# Stepwise mutation of a minibinder against a Vibrio Hpt domain-containing protein

The target was an Hpt domain-containing protein from Vibrio alfacsensis.

Target sequence: MSDEGVTKMIKTWIKRLWTTNNVEDRPQANSHKKESDVMESKNDYLINHDTIDQIVKDTSIEILPLLIENYLEEATLRSDNILKALDKQDFETLEFEAHTLGSTSLAMGATGLGLLARKIETACLNGTPTKALEHRMEFQQLAEQSKLAFSKILEQAKTE

Starting design, a 74-residue minibinder: QNRRFKYKIYFSRFWERVFRRFLGFVFKKMEEAEEKGDEEELEEIEELYERILRFFERMSERSFDYYMERMLDQ

A model of the two together, with the target as the first chain:
């Protein structure tokens, strides 16, 4: 099926959903569930599982492989660019790439990688960009560890 | 500053890409449900789409109308 044919079909489905959403008698999920709280949250520095659990709760388990695949693509691109910018001492590029990786990593629960990217960005913003160079080794190792951790979740999701 | 504008544009590109790929997933599920004549499944897929749309709006700070305009013009 051509891309044009797919786009037209998606537009038709979306129009149908739009019409349905304007009908007042449509059921609305507004439940307030009393939380059986976990007394203690166990967060991994590589992956914040509470963040992943909330994403699944807000969407569905079926979207999770799609999200992780796209995050791995993004994280790979941004981390490669960060390492190149560190080696070239291209602090303008470094600030941009560290900001972008930090934002997406924290949103996806890659806590360690996101926080380190924030430190690198902050060094660039605070007029001490050469301090970002001190993180080069740590960043390379953490980026590899974070990508492997997310890849393992993806592999598990693709198998039973 | 120029920097703030540039960062805002690039921040949303990740979520926009994910949203586009998600629409392909939803279409496939709807197509399969239609072939089976499973109206209950179609309704569940529509509810899933609405939840995920709200999720992408929150993460990208972009509205449904913004995404639809960019997708429909392609």
């Amino acid at each position: 099926m051509s891309d044009e044919g797919v786009t037209k079909m998606i537009k038709t489905w979306i129009k149908r959903l739009w019409t349905t959403n304007n009908v007042e008698d449509r059921p609305q999920a507004n439940s307030h569930k009393k939380e059986s709280d976990v007394m203690e949250s166990k967060n991994d520095y590589l992956i914040n599982h509470d963040t992943i659990d909330q994403i699944v709760k807000d969407t569905s388990i079926e979207i999770l492989p799609l999200l992780i695949e796209n995050y791995l693509e993004e994280a790979t691109l941004r981390s490669d660019n960060i390492l190149k910018a560190l080696d070239k001492q291209d602090f303008e590029t470094l600030e941009f790439e560290a900001h972008t990786l930090g934002s997406t990593s924290l949103a996806m629960g890659a806590t360690g990688l996101g926080l380190l990217a924030r430190k690198i960005e902050t060094a660039c913003l605070n007029g001490t960009p050469t301090k970002a160079l001190e993180h080069r080794m740590e960043f390379q190792q953490l980026a590899e560890q974070s990508k492997l951790a997310f890849s393992k979740i993806l592999e598990q999701a693709k198998t039973e | 500053q120029n920097r703030r504008f540039k960062y805002k544009i690039y921040f949303s590109r990740f979520w926009e890409r994910v949203f586009r790929r998600f629409l392909g997933f939803v279409f496939k599920k709807m197509e399969e449900a239609e072939e089976k004549g499973d109206e209950e499944e179609l309704e569940e897929i529509e509810e899933l789409y609405e939840r995920i749309l709200r999720f992408f709006e929150r993460m990208s700070e972009r509205s449904f109308d913004y995404y639809m305009e960019r997708m429909l013009d392609q």

All structures and binding effects described here were predicted by computation, not measured.

## Helix 1 opposite target Asn70

In the first step's variant, p.Phe14Leu, the binder's predicted hold on the target was far weaker than the starting design's. Phe14, in the binder's first helix, had rested against target Asn70, Tyr71, Glu74 and Thr104. With leucine, the complex could not be modelled reliably. Leucine is also hydrophobic, so the site probably needed the breadth of a flat ring. The starting design remained the best design so far.

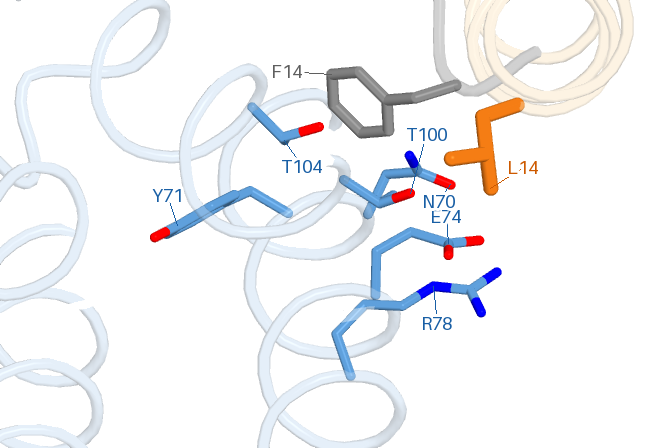
Binder mutation p.Phe14Leu near target Asn70, Tyr71, Glu74 and Thr104, with the old side chain in gray, the new one in orange and target residues in blue. Only one of the repeated predictions is pictured each time, with dashes for its possible hydrogen bonds; the discussion ignores those that don't recur across predictions.

The second step modified the binder through p.Val18Ile, p.Arg21Glu and p.Lys29Ile, and its predicted affinity fell. In helix 1, Val18 had touched target Asn70, while Lys29 had formed a salt bridge with target Glu62. Arg21 had lain against target Leu66, hydrogen-bonded to Asn70 and paired with Glu73. The variant's placement was uncertain, but a glutamate facing Glu73 would plausibly be repelled, and isoleucine cannot form a salt bridge.

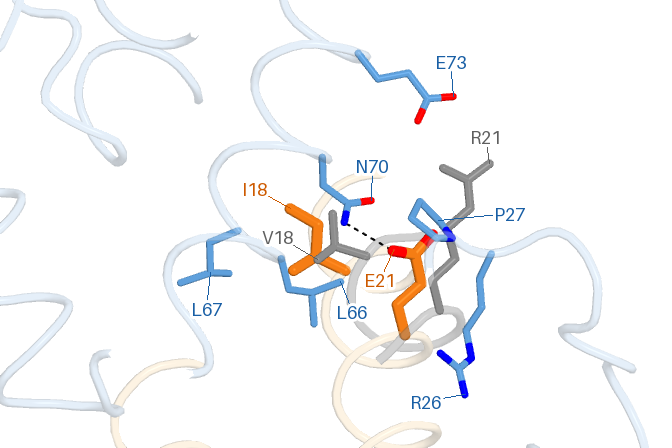
Mutations p.Arg21Glu and p.Val18Ile near target Leu66, Leu67, Asn70 and Glu73.

For p.Arg21Met, p.Leu23Val and p.Glu34Leu, tried together in helix 1, the binding outlook was likely negative. Met21 kept the contact with target Leu66 but lost Asn70 and Glu73. Val23 added target Ile14 to the existing Ile10 contact, while Leu34 lost the glutamate's contact with target Trp13. The binder shifted, bringing its Val18 against target Leu67. The extra nonpolar contacts apparently did not make up for what was lost.

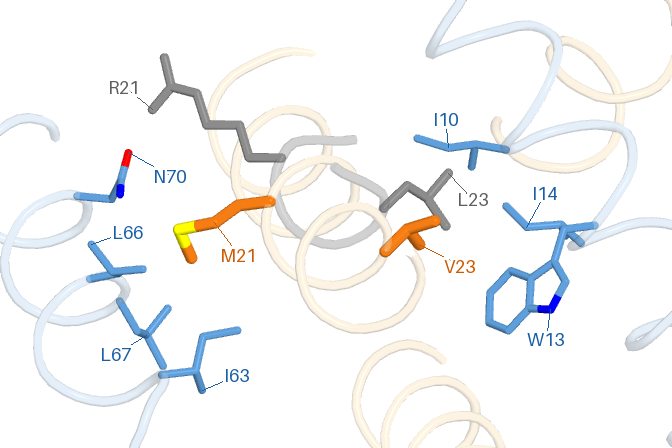
Mutations p.Arg21Met and p.Leu23Val near target Ile10, Ile14, Leu66 and Asn70.

## The start of helix 1 and target Glu95

With p.Tyr7Trp and p.Arg58Leu, the modelled affinity for the target fell. Trp7 still lay against target Glu95, Phe96 and His99, but lacked the tyrosine's hydrogen bond to Glu95. In helix 2, Leu58 gave up the arginine's salt bridge with target Asp58. The binder moved, gaining some contacts elsewhere but drawing its Phe14 away from target Asn70 and Tyr71. Either mutation could have been responsible, since each removed a partner for an acidic side chain.

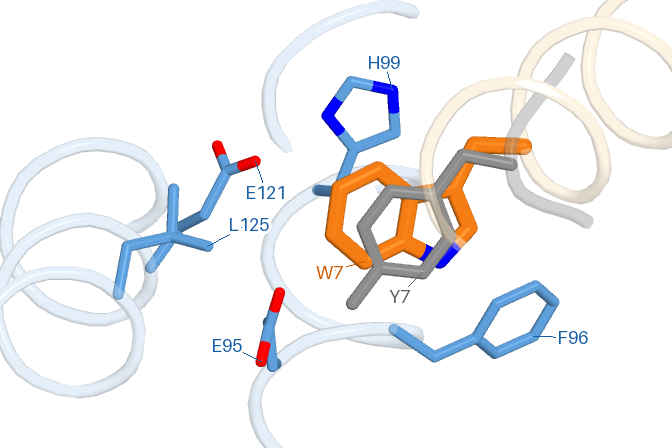
Mutation p.Tyr7Trp near target Glu95, Phe96 and His99.

The variant combining p.Arg3Lys, p.Arg21Gly and p.Leu48Ala showed reduced predicted binding. Lys3 preserved the salt bridge with target Glu95 but not the arginine's contact with target Leu125. Gly21 only grazed target Leu66, and Ala48, in helix 2, lost the leucine's faint contacts with target Thr59, Ser60 and Glu62. The binder adopted a different pose. Glycine tends to destabilize helices, which may have compounded the loss of Arg21's polar bonds.

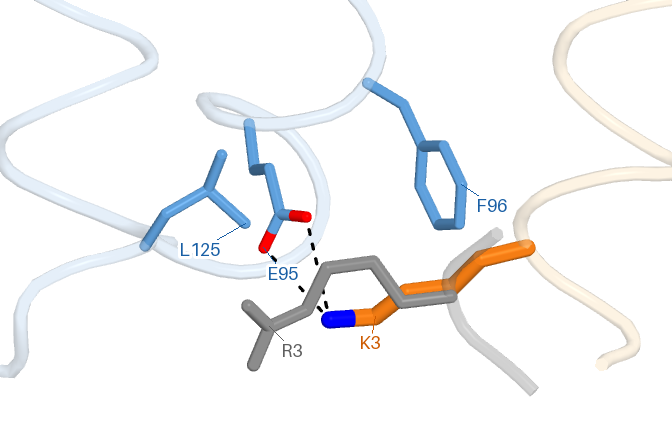
Mutation p.Arg3Lys near target Glu95, Phe96 and Leu125.

## Facing the target's central and N-terminal helices

According to the prediction, the variant with p.Phe14Leu and p.Met30Glu bound far worse than the best design so far, still the starting design. Phe14's ring was again removed from its site by target Tyr71, and Met30, later in helix 1, had leaned on target Trp13. No dependable pose emerged. Because Leu14 alone had already caused a large drop, this step revealed little about Glu30.

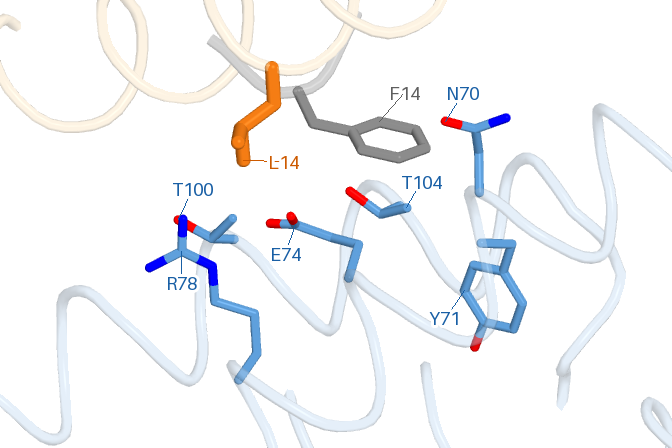
Mutation p.Phe14Leu near target Asn70, Tyr71, Glu74 and Thr104.

In the variant with p.Arg21Tyr and p.Leu23His, the predicted hold on the target was weaker. Tyr21 covered target Leu66 and Asn70 without the hydrogen bond or the Glu73 salt bridge. His23 kept target Ile10 and reached Val6. As the binder shifted, its Tyr49 left target Leu17 and its Arg51 lost a hydrogen bond to the backbone of target Thr59. Every replacement of Arg21 had now accompanied a decline, suggesting that its charge mattered, although none was tested alone.

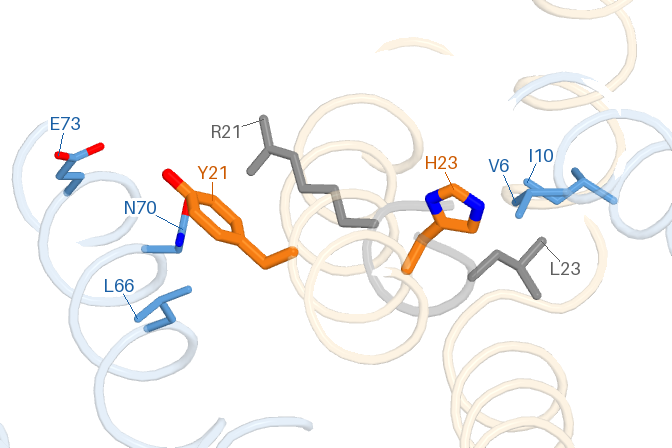
Mutations p.Arg21Tyr and p.Leu23His near target Val6, Ile10, Leu66, Asn70 and Glu73.

The next step altered helix 2 through p.Glu47Thr and p.Tyr49Arg, and the computed affinity fell. Glu47 had just brushed target Arg26, and Tyr49 had packed against target Leu17. In the shifted complex, neither replacement made a lasting contact. A charged arginine was probably a poor substitute for a ring resting on leucine.

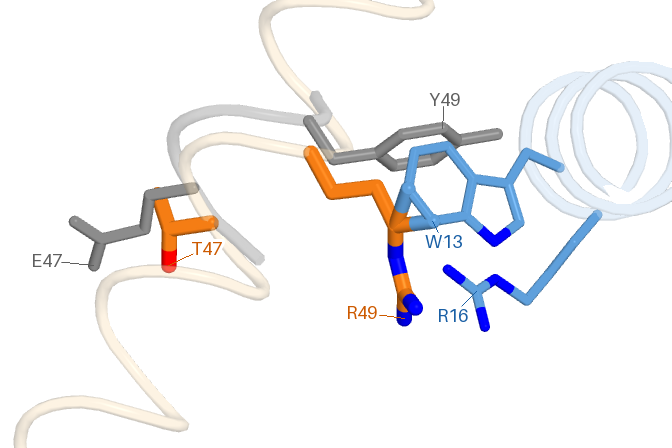
Mutations p.Tyr49Arg and p.Glu47Thr near target Trp13 and Arg16, with the old binder laid onto the new pose.

For p.Phe14Lys alone, the predicted binding outlook was strongly negative. Lysine might in principle have paired with target Glu74, one of the residues Phe14 had touched, but the model could not place this variant with confidence. A flexible, charged chain seemed no more able than leucine to stand in for the ring.

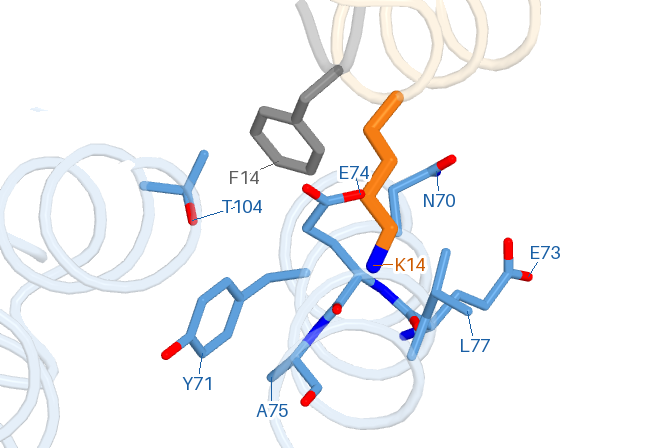
Mutation p.Phe14Lys near target Asn70, Tyr71, Glu74 and Thr104, with the variant laid onto the earlier design's pose.

With p.Phe14Tyr, p.Phe56Tyr and p.Leu72Tyr, the predicted affinity stayed about where it was. Tyr14 retained target Glu74 and Thr104, though not Asn70 or Tyr71. Tyr56 in helix 2 lost target Ile63, and Tyr72 in helix 3 lost the packing and backbone hydrogen bond with target Lys11. A shift brought binder Phe19 and Leu23 against target Trp13, perhaps compensating. The result supported the idea that position 14 needed an aromatic ring, but the mutations were not kept.

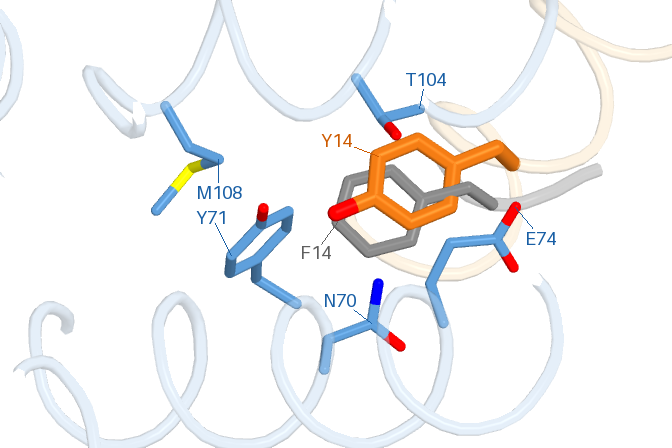
Mutation p.Phe14Tyr near target Asn70, Tyr71, Glu74 and Thr104.

## Target Ser103, Thr59 and the edges of the interface

The variant carrying p.Phe11Glu, p.Phe25Tyr and p.Arg51Lys showed improved predicted binding. In helix 1, Phe11 had merely rested on target Ser103, whereas Glu11 also hydrogen-bonded to Ser103 and His99. Tyr25 had a lighter contact with target Glu62 than the phenylalanine had. In helix 2, Lys51 kept the hydrogen bond to the backbone of target Thr59, added one to the backbone of Lys57 and packed against Asp58 and Thr59.

The new polar bonds offered a plausible explanation, although the pose also shifted and no mutation was isolated. All three were carried forward in the new best design so far.

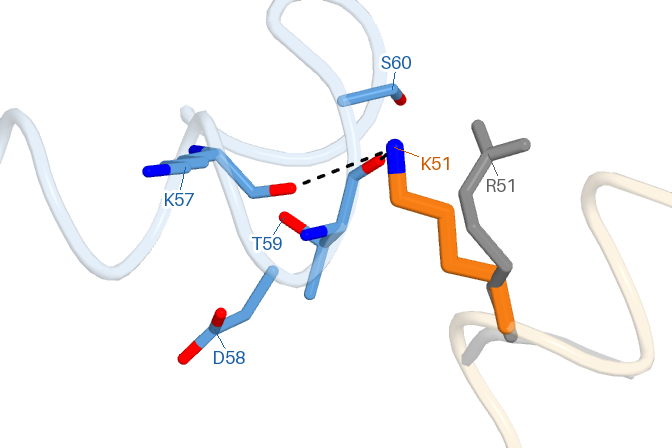
Mutation p.Arg51Lys near target Lys57, Asp58, Thr59 and Ser60.

By prediction, the p.Lys6Arg variant bound about as well as this design. Lys6, early in helix 1, had by now no stable contact, and the longer arginine only skimmed target Glu92 and Phe96. The binder moved, and its Lys51 lost the bond to the target Lys57 backbone. The mutation was not retained at this step.

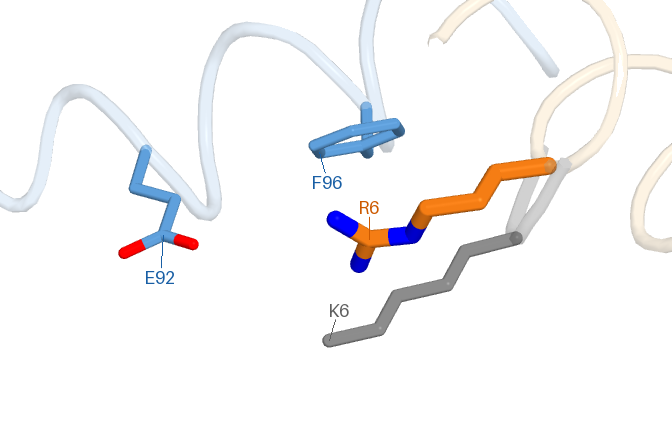
Mutation p.Lys6Arg near target Glu92 and Phe96.

In the variant with p.Glu11Phe and p.Arg17Ser, the modelled hold on the target was much weaker. Restoring Phe11 removed the hydrogen bonds to target His99 and Ser103, leaving a glancing contact with Ser103. Further along helix 1, Ser17 kept the arginine's hydrogen bond to target Asn70 but not its salt bridge with Glu74. Helix 2 also lost contacts with target Thr59, Leu67 and Ala107 as the pose changed. The charges flanking binder Phe14 appeared important, though their shares could not be separated.

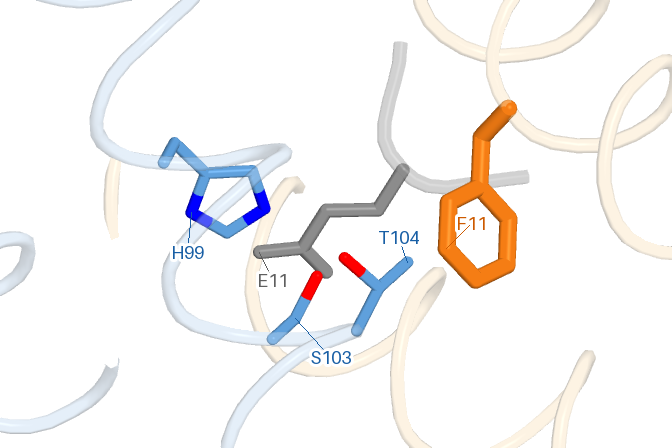
Mutation p.Glu11Phe near target His99, Ser103 and Thr104.

When the binder was modified through p.Glu34Leu alone, its predicted affinity held roughly steady. Glu34 had no persistent contact in the best design so far, and leucine only just reached target Met9 and Ile10. The pose shifted, again costing binder Lys51 its bond to target Lys57. Position 34 seemed too peripheral to matter much, and the glutamate stayed.

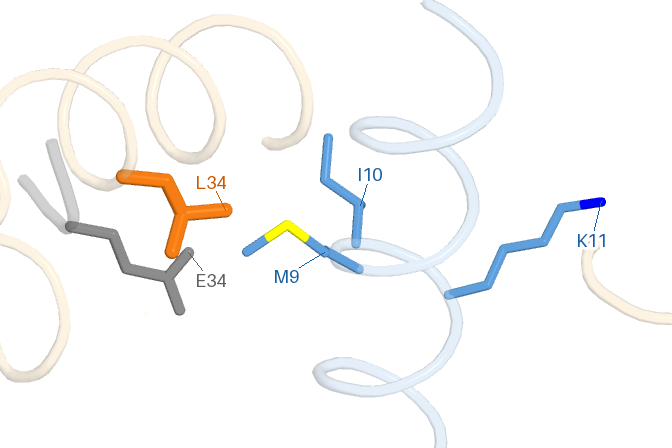
Mutation p.Glu34Leu near target Met9, Ile10 and Lys11.

## Around target Ile63, Leu66 and Leu67

For p.Lys6Arg together with p.Val18Ala, the binding outlook was likely positive. Arg6 now packed on target Phe96, and Ala18 touched target Asn70 as valine had. Binder Phe14 gained a backbone hydrogen bond with Asn70, and binder Tyr25 settled against target Ile63 and Leu66. Since Arg6 alone had made little difference, the gain probably came from Ala18 or from the pairing. The smaller side chain may have let helix 1 sit closer. Both mutations entered the best design so far.

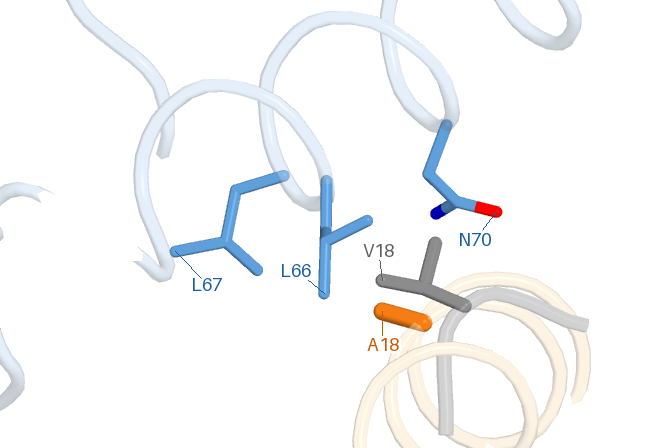
Mutation p.Val18Ala near target Leu66, Leu67 and Asn70.

With p.Tyr10Val, p.Phe22Leu and p.Phe55His, the predicted affinity fell steeply. In helix 1, Val10 still touched target Phe96, and Leu22 added target Leu66 and Leu67 to the Ile63 contact. In helix 2, His55 kept target Ile55, Asp58 and Thr59 and gained a hydrogen bond to Asp58, but lost Leu67. Binder Leu23 also left target Trp13. These contacts did not readily explain so large a drop, though shrinking Tyr10 or making position 55 polar may have loosened the packing.

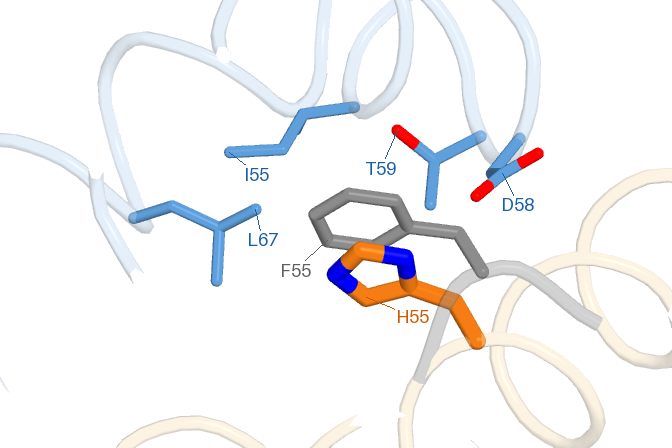
Mutation p.Phe55His near target Ile55, Asp58, Thr59 and Leu67.

The p.Phe22Met variant showed improved binding in the prediction. Phe22 had packed on target Ile63, whereas methionine reached both Ile63 and Leu67. The binder shifted, bringing its Leu48 onto Ile63, while its Ala18 left target Asn70 and its Phe56 left Leu67. Leu22 had also reached Leu67, in a variant clouded by other mutations, so that contact was no guarantee of a gain. Methionine's flexible, unbranched chain may have fitted this hydrophobic patch better than the ring. The mutation was kept.

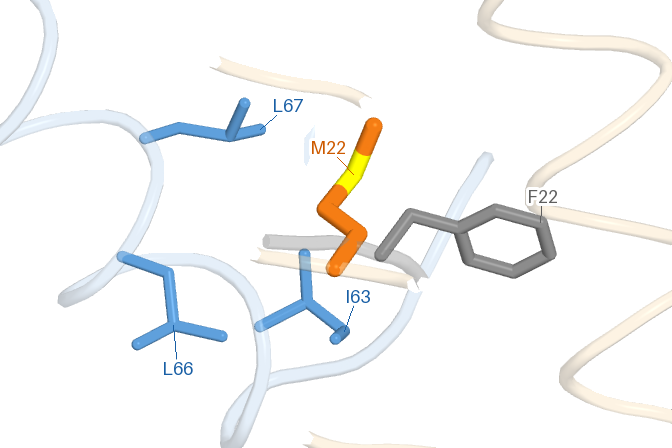
Mutation p.Phe22Met near target Ile63, Leu66 and Leu67.

## What the target wants from a binder

That variant was the best design overall, carrying p.Lys6Arg, p.Phe11Glu, p.Val18Ala, p.Phe22Met, p.Phe25Tyr and p.Arg51Lys. Its interface was modelled with confidence, and its predicted binding was far better than the starting design's.

Final design: QNRRFRYKIYESRFWERAFRRMLGYVFKKMEEAEEKGDEEELEEIEELYEKILRFFERMSERSFDYYMERMLDQ

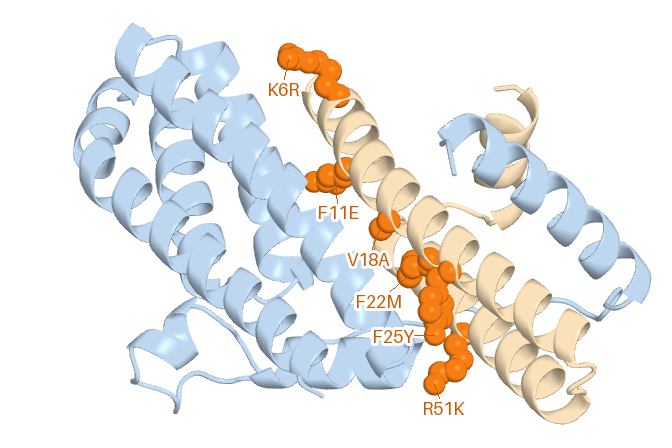
The whole final complex, with the target in pale blue, the binder in pale orange and side chains that differ from the start as orange spheres.

The predictions favored an aromatic ring at binder position 14, where phenylalanine met target Asn70, Tyr71, Glu74 and Thr104. They also favored arginines facing the target's acidic residues: binder Arg3 with Glu95, Arg6 with Glu92, Arg17 with Glu74, Arg21 with Glu73 and Arg58 with Asp58. Hydrogen bonds came from binder Tyr7 to target Glu95, Glu11 to His99 and Ser103, and Lys51 to the backbone of Lys57 and Thr59. Most of these preferences were inferred from combined mutations.

The preferred nonpolar surface placed binder Met22, Tyr25 and Phe55 around the patch formed by target Ile63, Leu66 and Leu67, with a small alanine at binder position 18. Binder Tyr10 covered target Phe96, and Tyr49 covered Trp13 and Leu17. The predictions argued most clearly against leucine or lysine at position 14. More tentatively, they disfavored trading salt bridges for nonpolar contacts, or replacing the rings at positions 10, 49 and 55 with smaller or more polar side chains.